# Antibody Fv variants against an ABM domain-containing protein

Target, an ABM domain-containing protein from Actinomycetota (possibly one domain of it): MSKVYLFVAIDVKPGKREAFLEKIKVHGAHIRTEAGCESLEIFNDSQNENQVCVWEVWTNRALWDSHMTNAASAAWQKIAVEYVNGEKITVMNSI

Starting Fv: VH: EVQLVESGGGLVQPGGSLRLSCAASGFTVSSDIMNWVRQAPGKGLEWVSWILALRGFTYYADSVKGRFTISRDNAKNSLSLQMNSLRDEDTAVYYCARDEYYNELIAMAVWGQGTTVTVSS VL: DIQMTQSPSSVSASVGDRVTITCRASQGIGNNLAWYQQKPGKAPKFLIYAADKLHSGVPSRFSGSGSGTDFTLTISSLQPEDFATYYCLQAYKAPLTFGGGTKVEIK

In silico complex, binder last:
Amino acid sequence: MSKVYLFVAIDVKPGKREAFLEKIKVHGAHIRTEAGCESLEIFNDSQNENQVCVWEVWTNRALWDSHMTNAASAAWQKIAVEYVNGEKITVMNSI
Amino acid sequence: EVQLVESGGGLVQPGGSLRLSCAASGFTVSSDIMNWVRQAPGKGLEWVSWILALRGFTYYADSVKGRFTISRDNAKNSLSLQMNSLRDEDTAVYYCARDEYYNELIAMAVWGQGTTVTVSS
Amino acid sequence: DIQMTQSPSSVSASVGDRVTITCRASQGIGNNLAWYQQKPGKAPKFLIYAADKLHSGVPSRFSGSGSGTDFTLTISSLQPEDFATYYCLQAYKAPLTFGGGTKVEIK
């Protein structure tokens, strides 16, 4: 099965990026313990103070789907409502 | 005070449709995880579906996939369950439930009183 | 899907007795287990989250324990109002699944 590569662009509410970073760092650490999470890296956009980006690599689609349906992911979406205007997930192929 | 009130239950023939509603007060439905849970007469609880807070992702129990659709109406602050192609085994009391957050954990903490769906000829 | 096996299916006990209910998950769920109480004709009432944490307002005679696959709900001194059916729920991942229930009857 082929790996799943993700780029997530998160539009954070004005003035909330630093508080959001504290939350997403904790959540990211949890995700890294989940089966199939091979890499997860969190970035600030150096030019846009309202944007946070995440790079993720998963072993296969089944393990990424399992992540997307688990309680930690559901709880995270509840937290994120207070910080986030929206996000865009780009699923990519390796070349 | 957080409250949930289900409505829309009734008697329907197999193959028919019903739409259940869950009116919410004391919180914003789009900001929370919302669930439908059912209980057939004399039987245990069965989780049916959820809709997630941020992106509104939905998931369904296999027993209802393709027949039931969970949705929310932000203007009415309500949760809905559209039930199509109803079968006898769908006869149950239907509850809506709101999750509470506990770090990386969730739990269905607030429940409505339920609405009854009877599917029979 | 994660199956939840709950036992016993029923228990008959006297006021003041200690009652123990068990729940077993078909795979590890960490502490992602909740307990509910349901009285006839009523909606489920939330008792315990995270396997061992009491929800606000729940009497201290209720306690939960366990992690991984094996979980226990204990009522340390059964009261007349504890007549009900009890359900465990795995809240680890969708589809969420309940145990089959344990009916507690007071002699």
């Amino acid at each position: 099965m082929s790996k799943v590569y993700l780029f997530v662009a998160i539009d954070v509410k004005p003035g909330k990026r630093e508080a959001f970073l504290e939350k997403i760092k904790v959540h990211g650490a949890h995700i890294r313990t989940e089966a199939g999470c091979e890499s997860l890296e969190i970035f600030n956009d150096s030019q846009n103070e309202n944007q946070v980006c995440v790079w993720e690599v998963w072993t296969n689609r089944a393990l990424w789907d399992s992540h997307m349906t688990n309680a930690a992911s559901a709880a995270w979406q509840k937290i994120a409502v207070e910080y986030v205007n929206g996000e865009k997930i780009t699923v990519m192929n390796s070349i | 005070e957080v409250q949930l009130v289900e409505s829309g239950g009734g008697l329907v023939q197999p193959g028919g449709s019903l739409r259940l509603s869950c009116a919410a007060s004391g919180f914003t439905v789009s900001s929370d995880i919302m669930n439908w849970v059912r209980q057939a007469p004399g039987k245990g609880l069965e989780w049916v579906s959820w809709i997630l807070a941020l992106r509104g992702f939905t998931y369904y129990a296999d027993s209802v996939k393709g027949r039931f659709t969970i949705s929310r109406d932000n203007a009415k602050n309500s949760l809905s369950l559209q039930m199509n192609s109803l079968r006898d085994e769908d006869t149950a009391v239907y509850y809506c439930a709101r999750d509470e957050y506990y770090n990386e954990l969730i739990a269905m903490a607030v429940w409505g009183q339920g609405t009854t769906v009877t599917v029979s000829s | 899907d994660i199956q939840m096996t709950q036992s016993p299916s029923s228990v008959s006990a006297s006021v003041g007795d200690r009652v123990t209910i068990t729940c077993r998950a078909s795979q590890g769920i960490g502490n992602n287990l909740a307990w509910y109480q349901q009285k006839p004709g009523k909606a489920p009432k939330f008792l315990i989250y995270a396997a061992d944490k009491l929800h606000s307002g729940v009497p201290s005679r209720f306690s939960g324990s366990g992690s991984g696959t094996d979980f226990t709900l204990t009522i340390s001194s059964l009261q007349p109002e504890d007549f009900a059916t009890y359900y465990c729920l795995q809240a680890y991942k969708a589809p969420l699944t309940f145990g089959g229930g344990t009916k507690v009857e007071i002699k």

Binder residues carry H: or L: for the heavy or light chain, and target residues have no prefix. Numbering is sequential along each chain and follows no antibody scheme. All structures and binding effects were computed rather than measured, and may be mistaken.

The site centred on a mostly helical stretch from M68 to V81. In the starting design, the first reference, heavy-chain side chains covered A71, A74 and A75, while CDR-L3 formed backbone hydrogen bonds with T69 and A71. Salt bridges joined H:D32 to K78 and H:R55 to E87.

(1) L:K93->R replaced a CDR-L3 lysine that rested against N70. Predicted binding was about the same, and the reference stayed. Arginine kept that contact and hydrogen-bonded to S66, while H:Y101 lost contact with I79, so gain and loss may have cancelled.

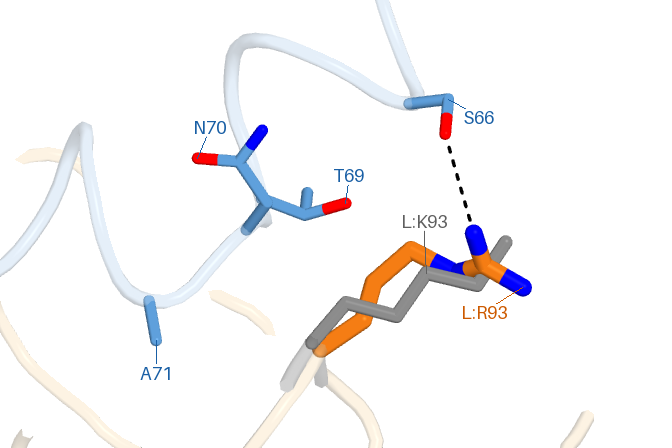
L:K93->R near S66, T69, N70 and A71, with the old side chain gray, the new one orange and target residues blue. Dashes in these pictures mark polar contacts in a single prediction; the description keeps to bonds found in a majority of the models.

(2) H:L105->I altered a CDR-H3 residue that only grazed A75. The modelled interaction was essentially unchanged, and the edit was not kept. Isoleucine made no consistent target contact, suggesting that the branching of this peripheral side chain mattered little.

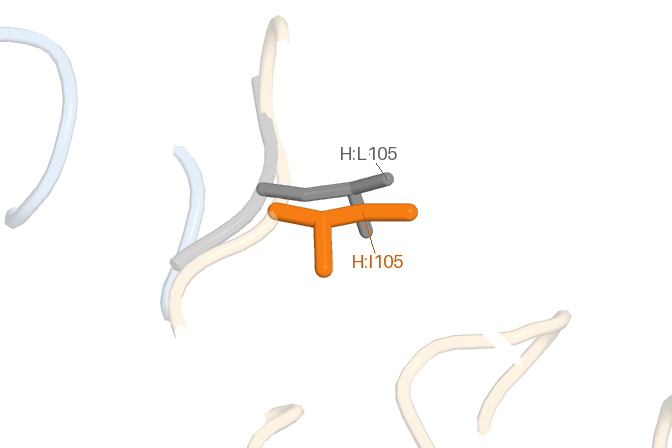
H:L105->I, with no target residue close enough to be drawn.

(3) H:I33->D put an acid in CDR-H1 where isoleucine lay against A74. The variant was predicted to bind far worse and could not be placed reliably on the target. Burying a carboxylate against an alanine methyl group probably cost hydration without supplying a polar partner.

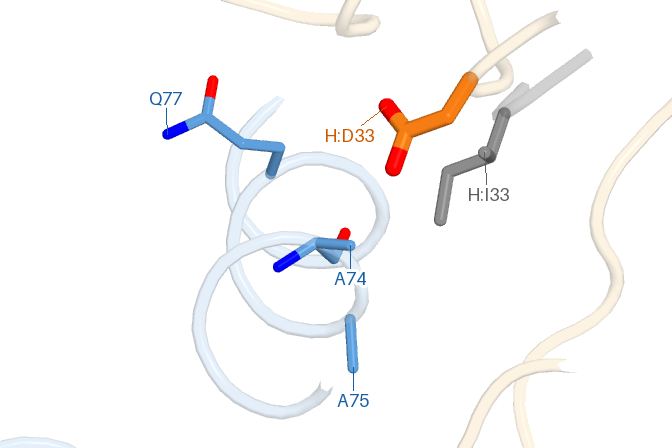
H:I33->D near A74, A75 and Q77.

(4) H:S31->G, H:L54->T and H:L105->I were combined. H:L54, in CDR-H2, had contacted Q77, V81 and V84, whereas H:S31 only brushed K78 and V81, and H:L105 grazed A75. The result was a poorer predicted binder with an uncertain binding position. Since H:L105->I alone had been neutral, reduced nonpolar coverage by threonine or added flexibility from glycine was the likelier cause.

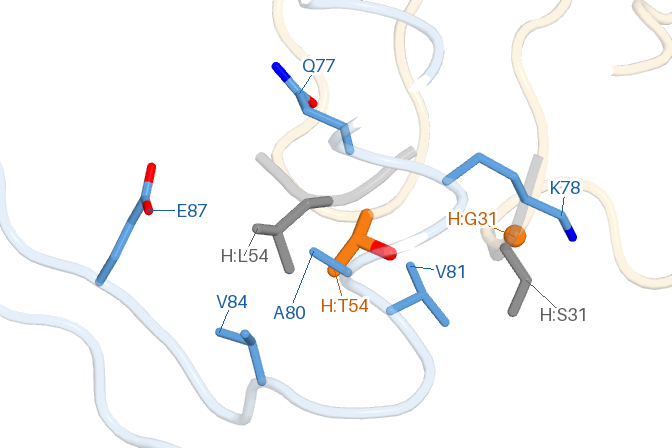
H:L54->T and H:S31->G near Q77, K78, V81 and V84.

(5) H:D32->Q, L:Y92->H and L:K93->Y changed the salt-bridge partner of K78, the backbone partner of A71 and the residue against N70, respectively. The modelled interaction became far weaker, and no dependable complex emerged. Losing the charge opposite K78 was a plausible cause, but could not be separated from the light-chain edits.

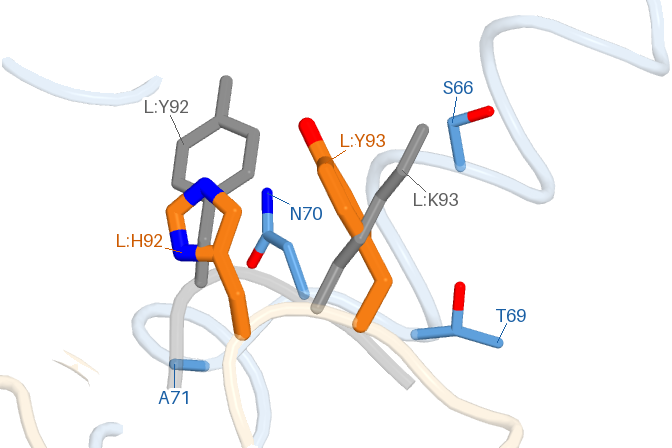
L:K93->Y and L:Y92->H near S66, T69, N70 and A71.

(6) H:Y101->V shortened a CDR-H3 side chain that lay on A75 and I79. This variant was predicted to bind far better and became the reference. Valine retained both contacts and added K78, which also gained a backbone hydrogen bond with H:D99. The compact side chain probably let the loop settle more closely against the helix.

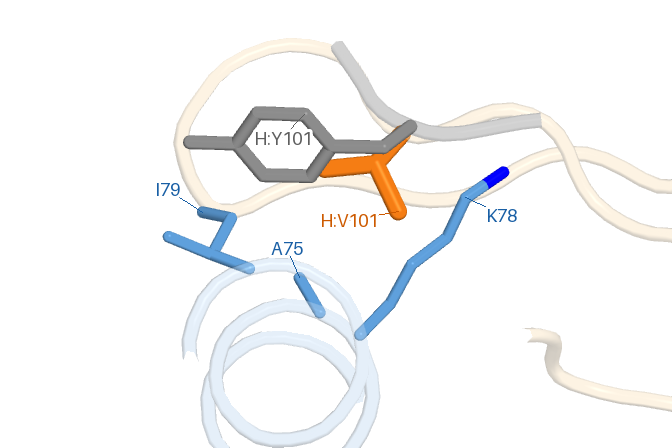
H:Y101->V near A75, K78 and I79.

(7) H:N103->F, H:E104->V and L:Y92->Q came together. H:N103 had skimmed A75 and I79, H:E104 had hydrogen-bonded to H27 and contacted H30 and A72, and L:Y92 had bonded to the A71 backbone. The variant was a better predicted binder, and all three edits were carried forward. H:F103 reached V26, H:V104 kept its packing and exchanged the H27 bond for a backbone bond with A72, and L:Q92 preserved the A71 bond. Nonpolar side chains may have suited the V26 and A72 patch, although this variant isolated no edit.

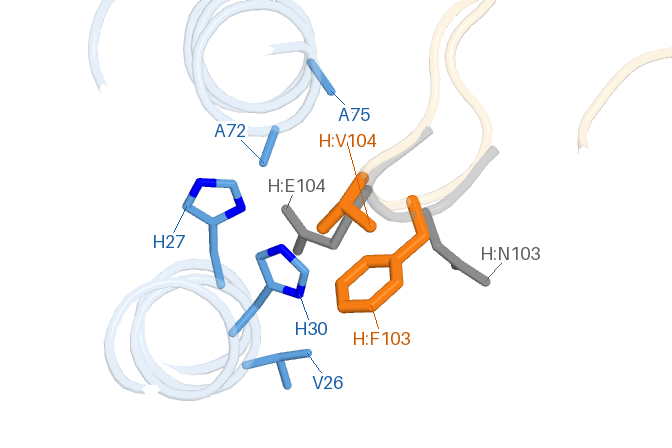
H:E104->V and H:N103->F near V26, H27, H30, A72 and A75.

(8) H:S31->R and H:E100->D changed residues at the fringe of K78, while H:V104->A trimmed the side chain on H30 and A72. Predicted binding was far worse, with no well-defined arrangement of the complex. Repulsion between arginine and K78, or lost valine packing, could have contributed.

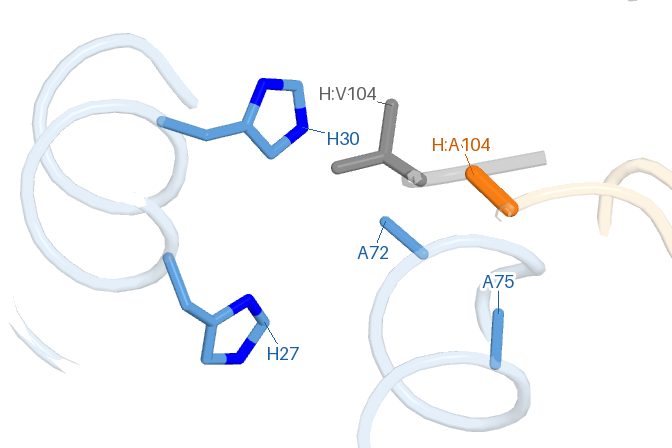
H:V104->A near H27, H30, A72 and A75.

(9) H:S31->I, H:A53->H and H:F103->Y enlarged residues that had, respectively, brushed K78 and V81, sat against Q77 and K78, and touched V26. The modelled interaction got much weaker. H:I31 and H:H53 both met V81, but the packing of position H:53 on Q77 and K78 disappeared, as did the V26 contact and that of H:V101 with I79. Crowding by histidine or a poorly accommodated tyrosine hydroxyl may have shifted the loops.

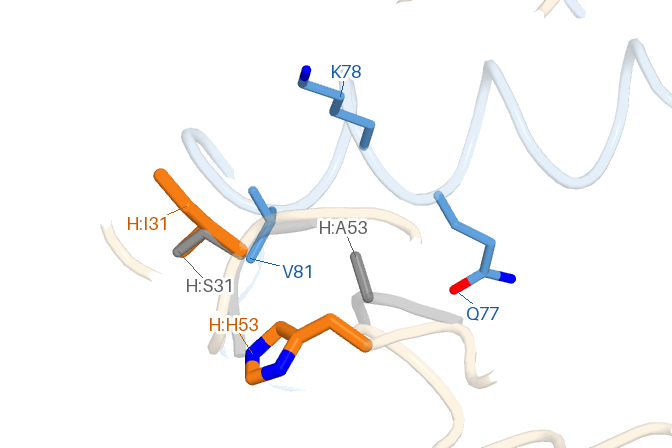
H:A53->H and H:S31->I near Q77, K78 and V81.

(10) H:L52->F enlarged a CDR-H2 residue on A74 and Q77, and H:F103->V shortened the one on V26. The pair gave a far poorer predicted binder. H:F52 additionally reached T69 and S73, but H:V103 scarcely met the target. H:W50 lost its packing with T69, H:R55 its packing with E87, and H:V104 its backbone bond with A72. The new ring may have wedged its neighbours away, though the shorter H:V103 could also have been responsible.

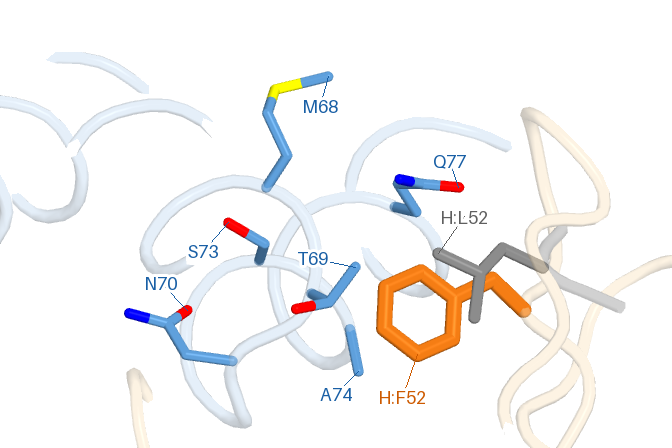
H:L52->F near T69, S73, A74 and Q77.

(11) H:V104->E restored the starting glutamate where valine contacted H30 and A72. The variant was predicted to bind worse. Glutamate still touched both residues but lacked the backbone hydrogen bond with A72. This single edit supported a contribution from valine in variant 7, perhaps because a compact nonpolar group let the backbones approach.

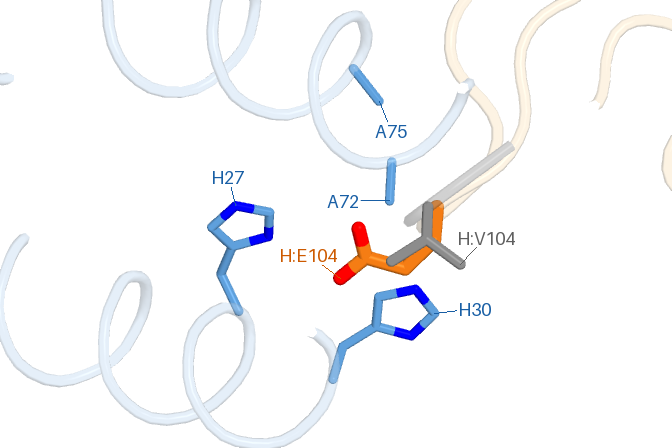
H:V104->E near H27, H30, A72 and A75.

(12) H:S31->Y placed a ring where serine had lightly touched K78 and V81. Predicted binding held about level, and the reference was retained. Tyrosine leaned on V81, so this edge position appeared to accept bulk without profiting from it.

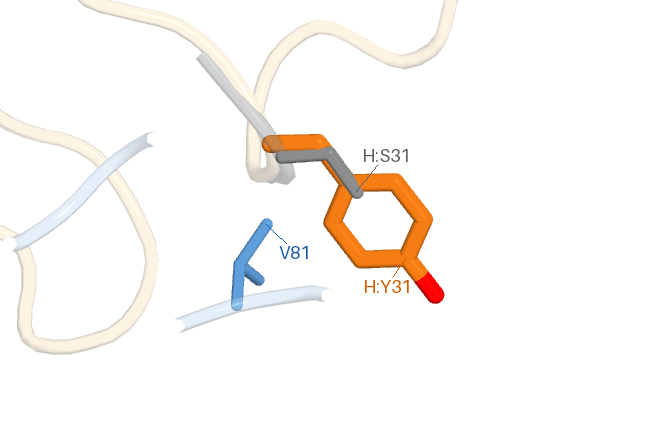
H:S31->Y near V81.

(13) H:S31->L, H:L54->Y and H:V104->T replaced the serine bordering K78 and V81, the leucine on Q77, V81 and V84, and the valine on H30 and A72. The modelled interaction was far weaker. Yet H:L31 gained V81 packing and a backbone bond with K78, H:Y54 added E87, and H:T104 kept the contacts of valine. The contacts did not explain the result.

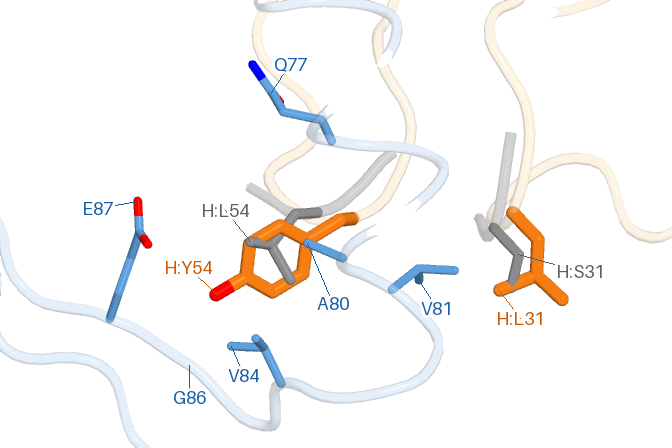
H:L54->Y and H:S31->L near Q77, V81, V84 and E87.

(14) H:A53->P and H:F57->D altered CDR-H2, where alanine met Q77 and K78 and phenylalanine lay on M68. The variant was predicted to bind better and became the reference. Proline kept the alanine contacts, aspartate gave up M68 to hydrogen-bond with Q77, and H:L54 gained a backbone bond with Q77. A stiffer loop and better polar pairing around this glutamine were plausible reasons, but neither edit was tested alone.

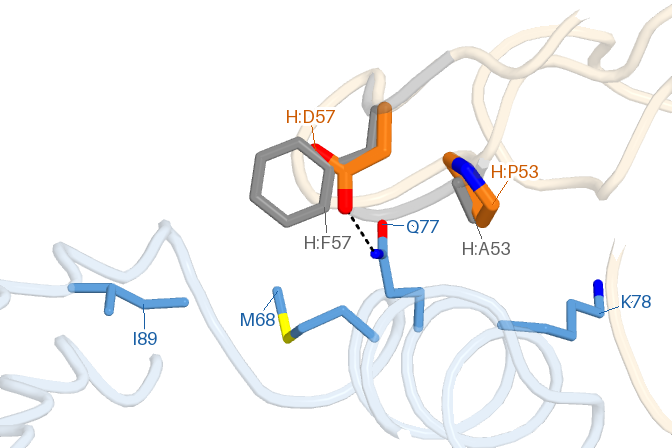
H:A53->P and H:F57->D near M68, Q77, K78 and I89.

(15) H:R55->K was paired with H:I106->P. The arginine had a salt bridge with E87, a backbone bond with Q77 and packing that extended to I89, while the isoleucine covered A71 and A75. This was a much poorer predicted binder. Lysine retained only packing against E87, and H:D57 lost its Q77 bond, although proline still touched both alanines. Lysine may have been unable to replace the broad guanidinium group, or proline may have strained CDR-H3.

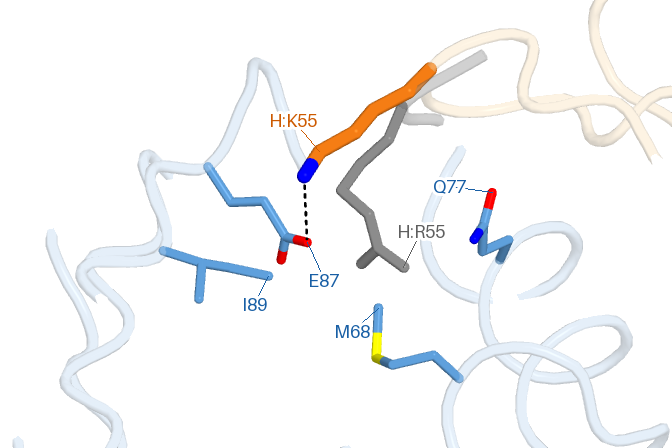
H:R55->K near M68, Q77, E87 and I89.

(16) H:L54->S shortened the residue contacting Q77, V84 and E87, and L:A91->L enlarged one that hardly reached A71. The modelled interaction weakened greatly. Serine only skimmed Q77 and V81, both it and H:R55 lacked the earlier backbone bonds with Q77, and L:L91 added no contact. Loss of the leucine may have loosened CDR-H2, but the light-chain edit could also have mattered.

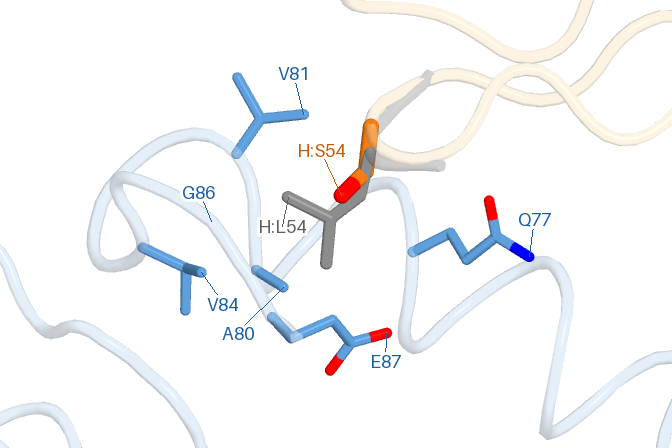
H:L54->S near Q77, V81, V84 and E87.

(17) L:A91->Y changed only the CDR-L3 alanine at the margin of A71. The variant was predicted to bind far worse. Tyrosine remained marginal to the target, but heavy-chain packing shifted: H:D32 lost K78, H:R55 lost Q77 and H:V101 lost A75, while other residues gained contacts with V81 and K78. Bulk here probably disturbed the arrangement of the binder's own loops, which would also fit variant 16.

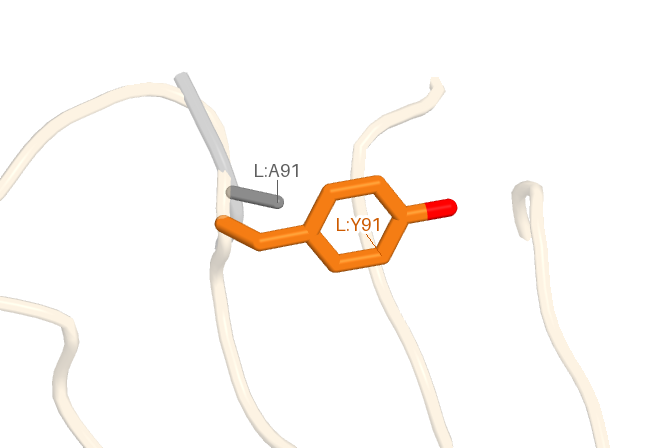
L:A91->Y, with no target residue near enough to be shown.

(18) H:P53->Q, H:R55->N and L:K93->T replaced the proline on Q77 and K78, the arginine spanning Q77, E87 and I89, and a lysine that in this reference touched N70 and hydrogen-bonded to S66. Predicted binding was much worse, and the Fv had no reliable placement. Asparagine could not supply a salt bridge to E87, a possible cause that was not separable from the other edits.

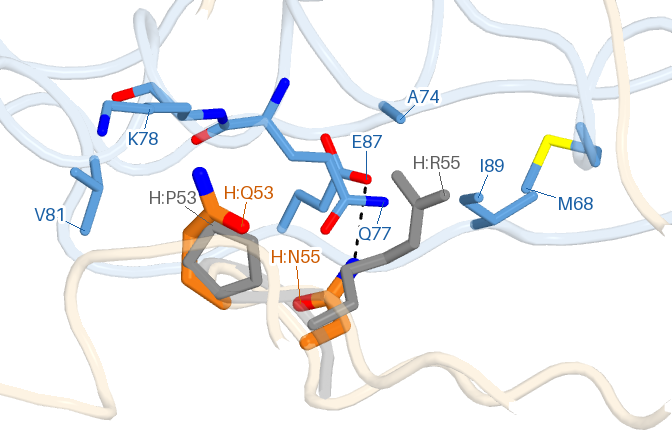
H:R55->N and H:P53->Q near Q77, K78, E87 and I89.

The best design overall was variant 14, which was predicted to bind far better than the start. It carried H:A53->P, H:F57->D, H:Y101->V, H:N103->F, H:E104->V and L:Y92->Q, and its interface was modelled with confidence.

Final Fv: VH: EVQLVESGGGLVQPGGSLRLSCAASGFTVSSDIMNWVRQAPGKGLEWVSWILPLRGDTYYADSVKGRFTISRDNAKNSLSLQMNSLRDEDTAVYYCARDEVYFVLIAMAVWGQGTTVTVSS VL: DIQMTQSPSSVSASVGDRVTITCRASQGIGNNLAWYQQKPGKAPKFLIYAADKLHSGVPSRFSGSGSGTDFTLTISSLQPEDFATYYCLQAQKAPLTFGGGTKVEIK

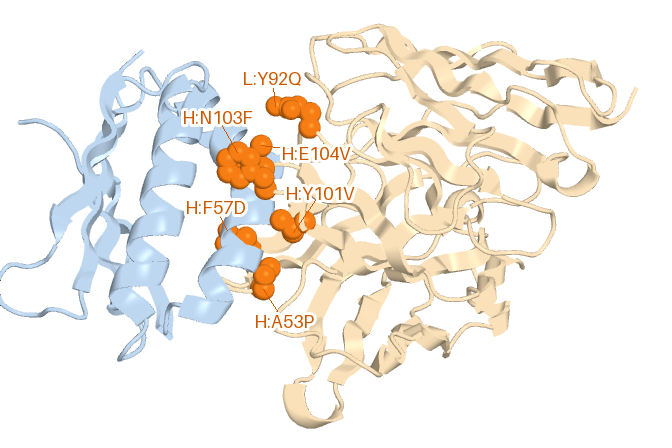
The final complex, with the target pale blue, the binder pale orange and side chains that differ from the start as orange spheres.

The predictions favored nonpolar coverage of the target's alanine-rich helix, with H:I33, H:W50 and H:L52 on A74, H:I106 on A71 and A75, and valines at H:101 and H:104. Single edits supported H:I33 and both valines, whereas H:F103 on V26 was assessed only in combinations. Around this core, the favored design paired H:D32 with K78 and H:R55 with E87, and surrounded Q77 with H:P53, H:L54, H:R55 and H:D57. Evidence for these also came from combined edits. CDR-L3 held T69 and A71 through its backbone.

The predictions disfavored acids at H:33 and H:104, and tyrosine in place of the smaller H:V101 or L:A91. Every combination that replaced H:D32, H:L52, H:L54 or H:R55 also gave a poorer predicted binder. Extra contacts at the rim, from H:31 or L:93, brought no predicted gain alone. Overall, the models favored close-fitting nonpolar side chains that left the backbone hydrogen bonds and flanking salt bridges intact.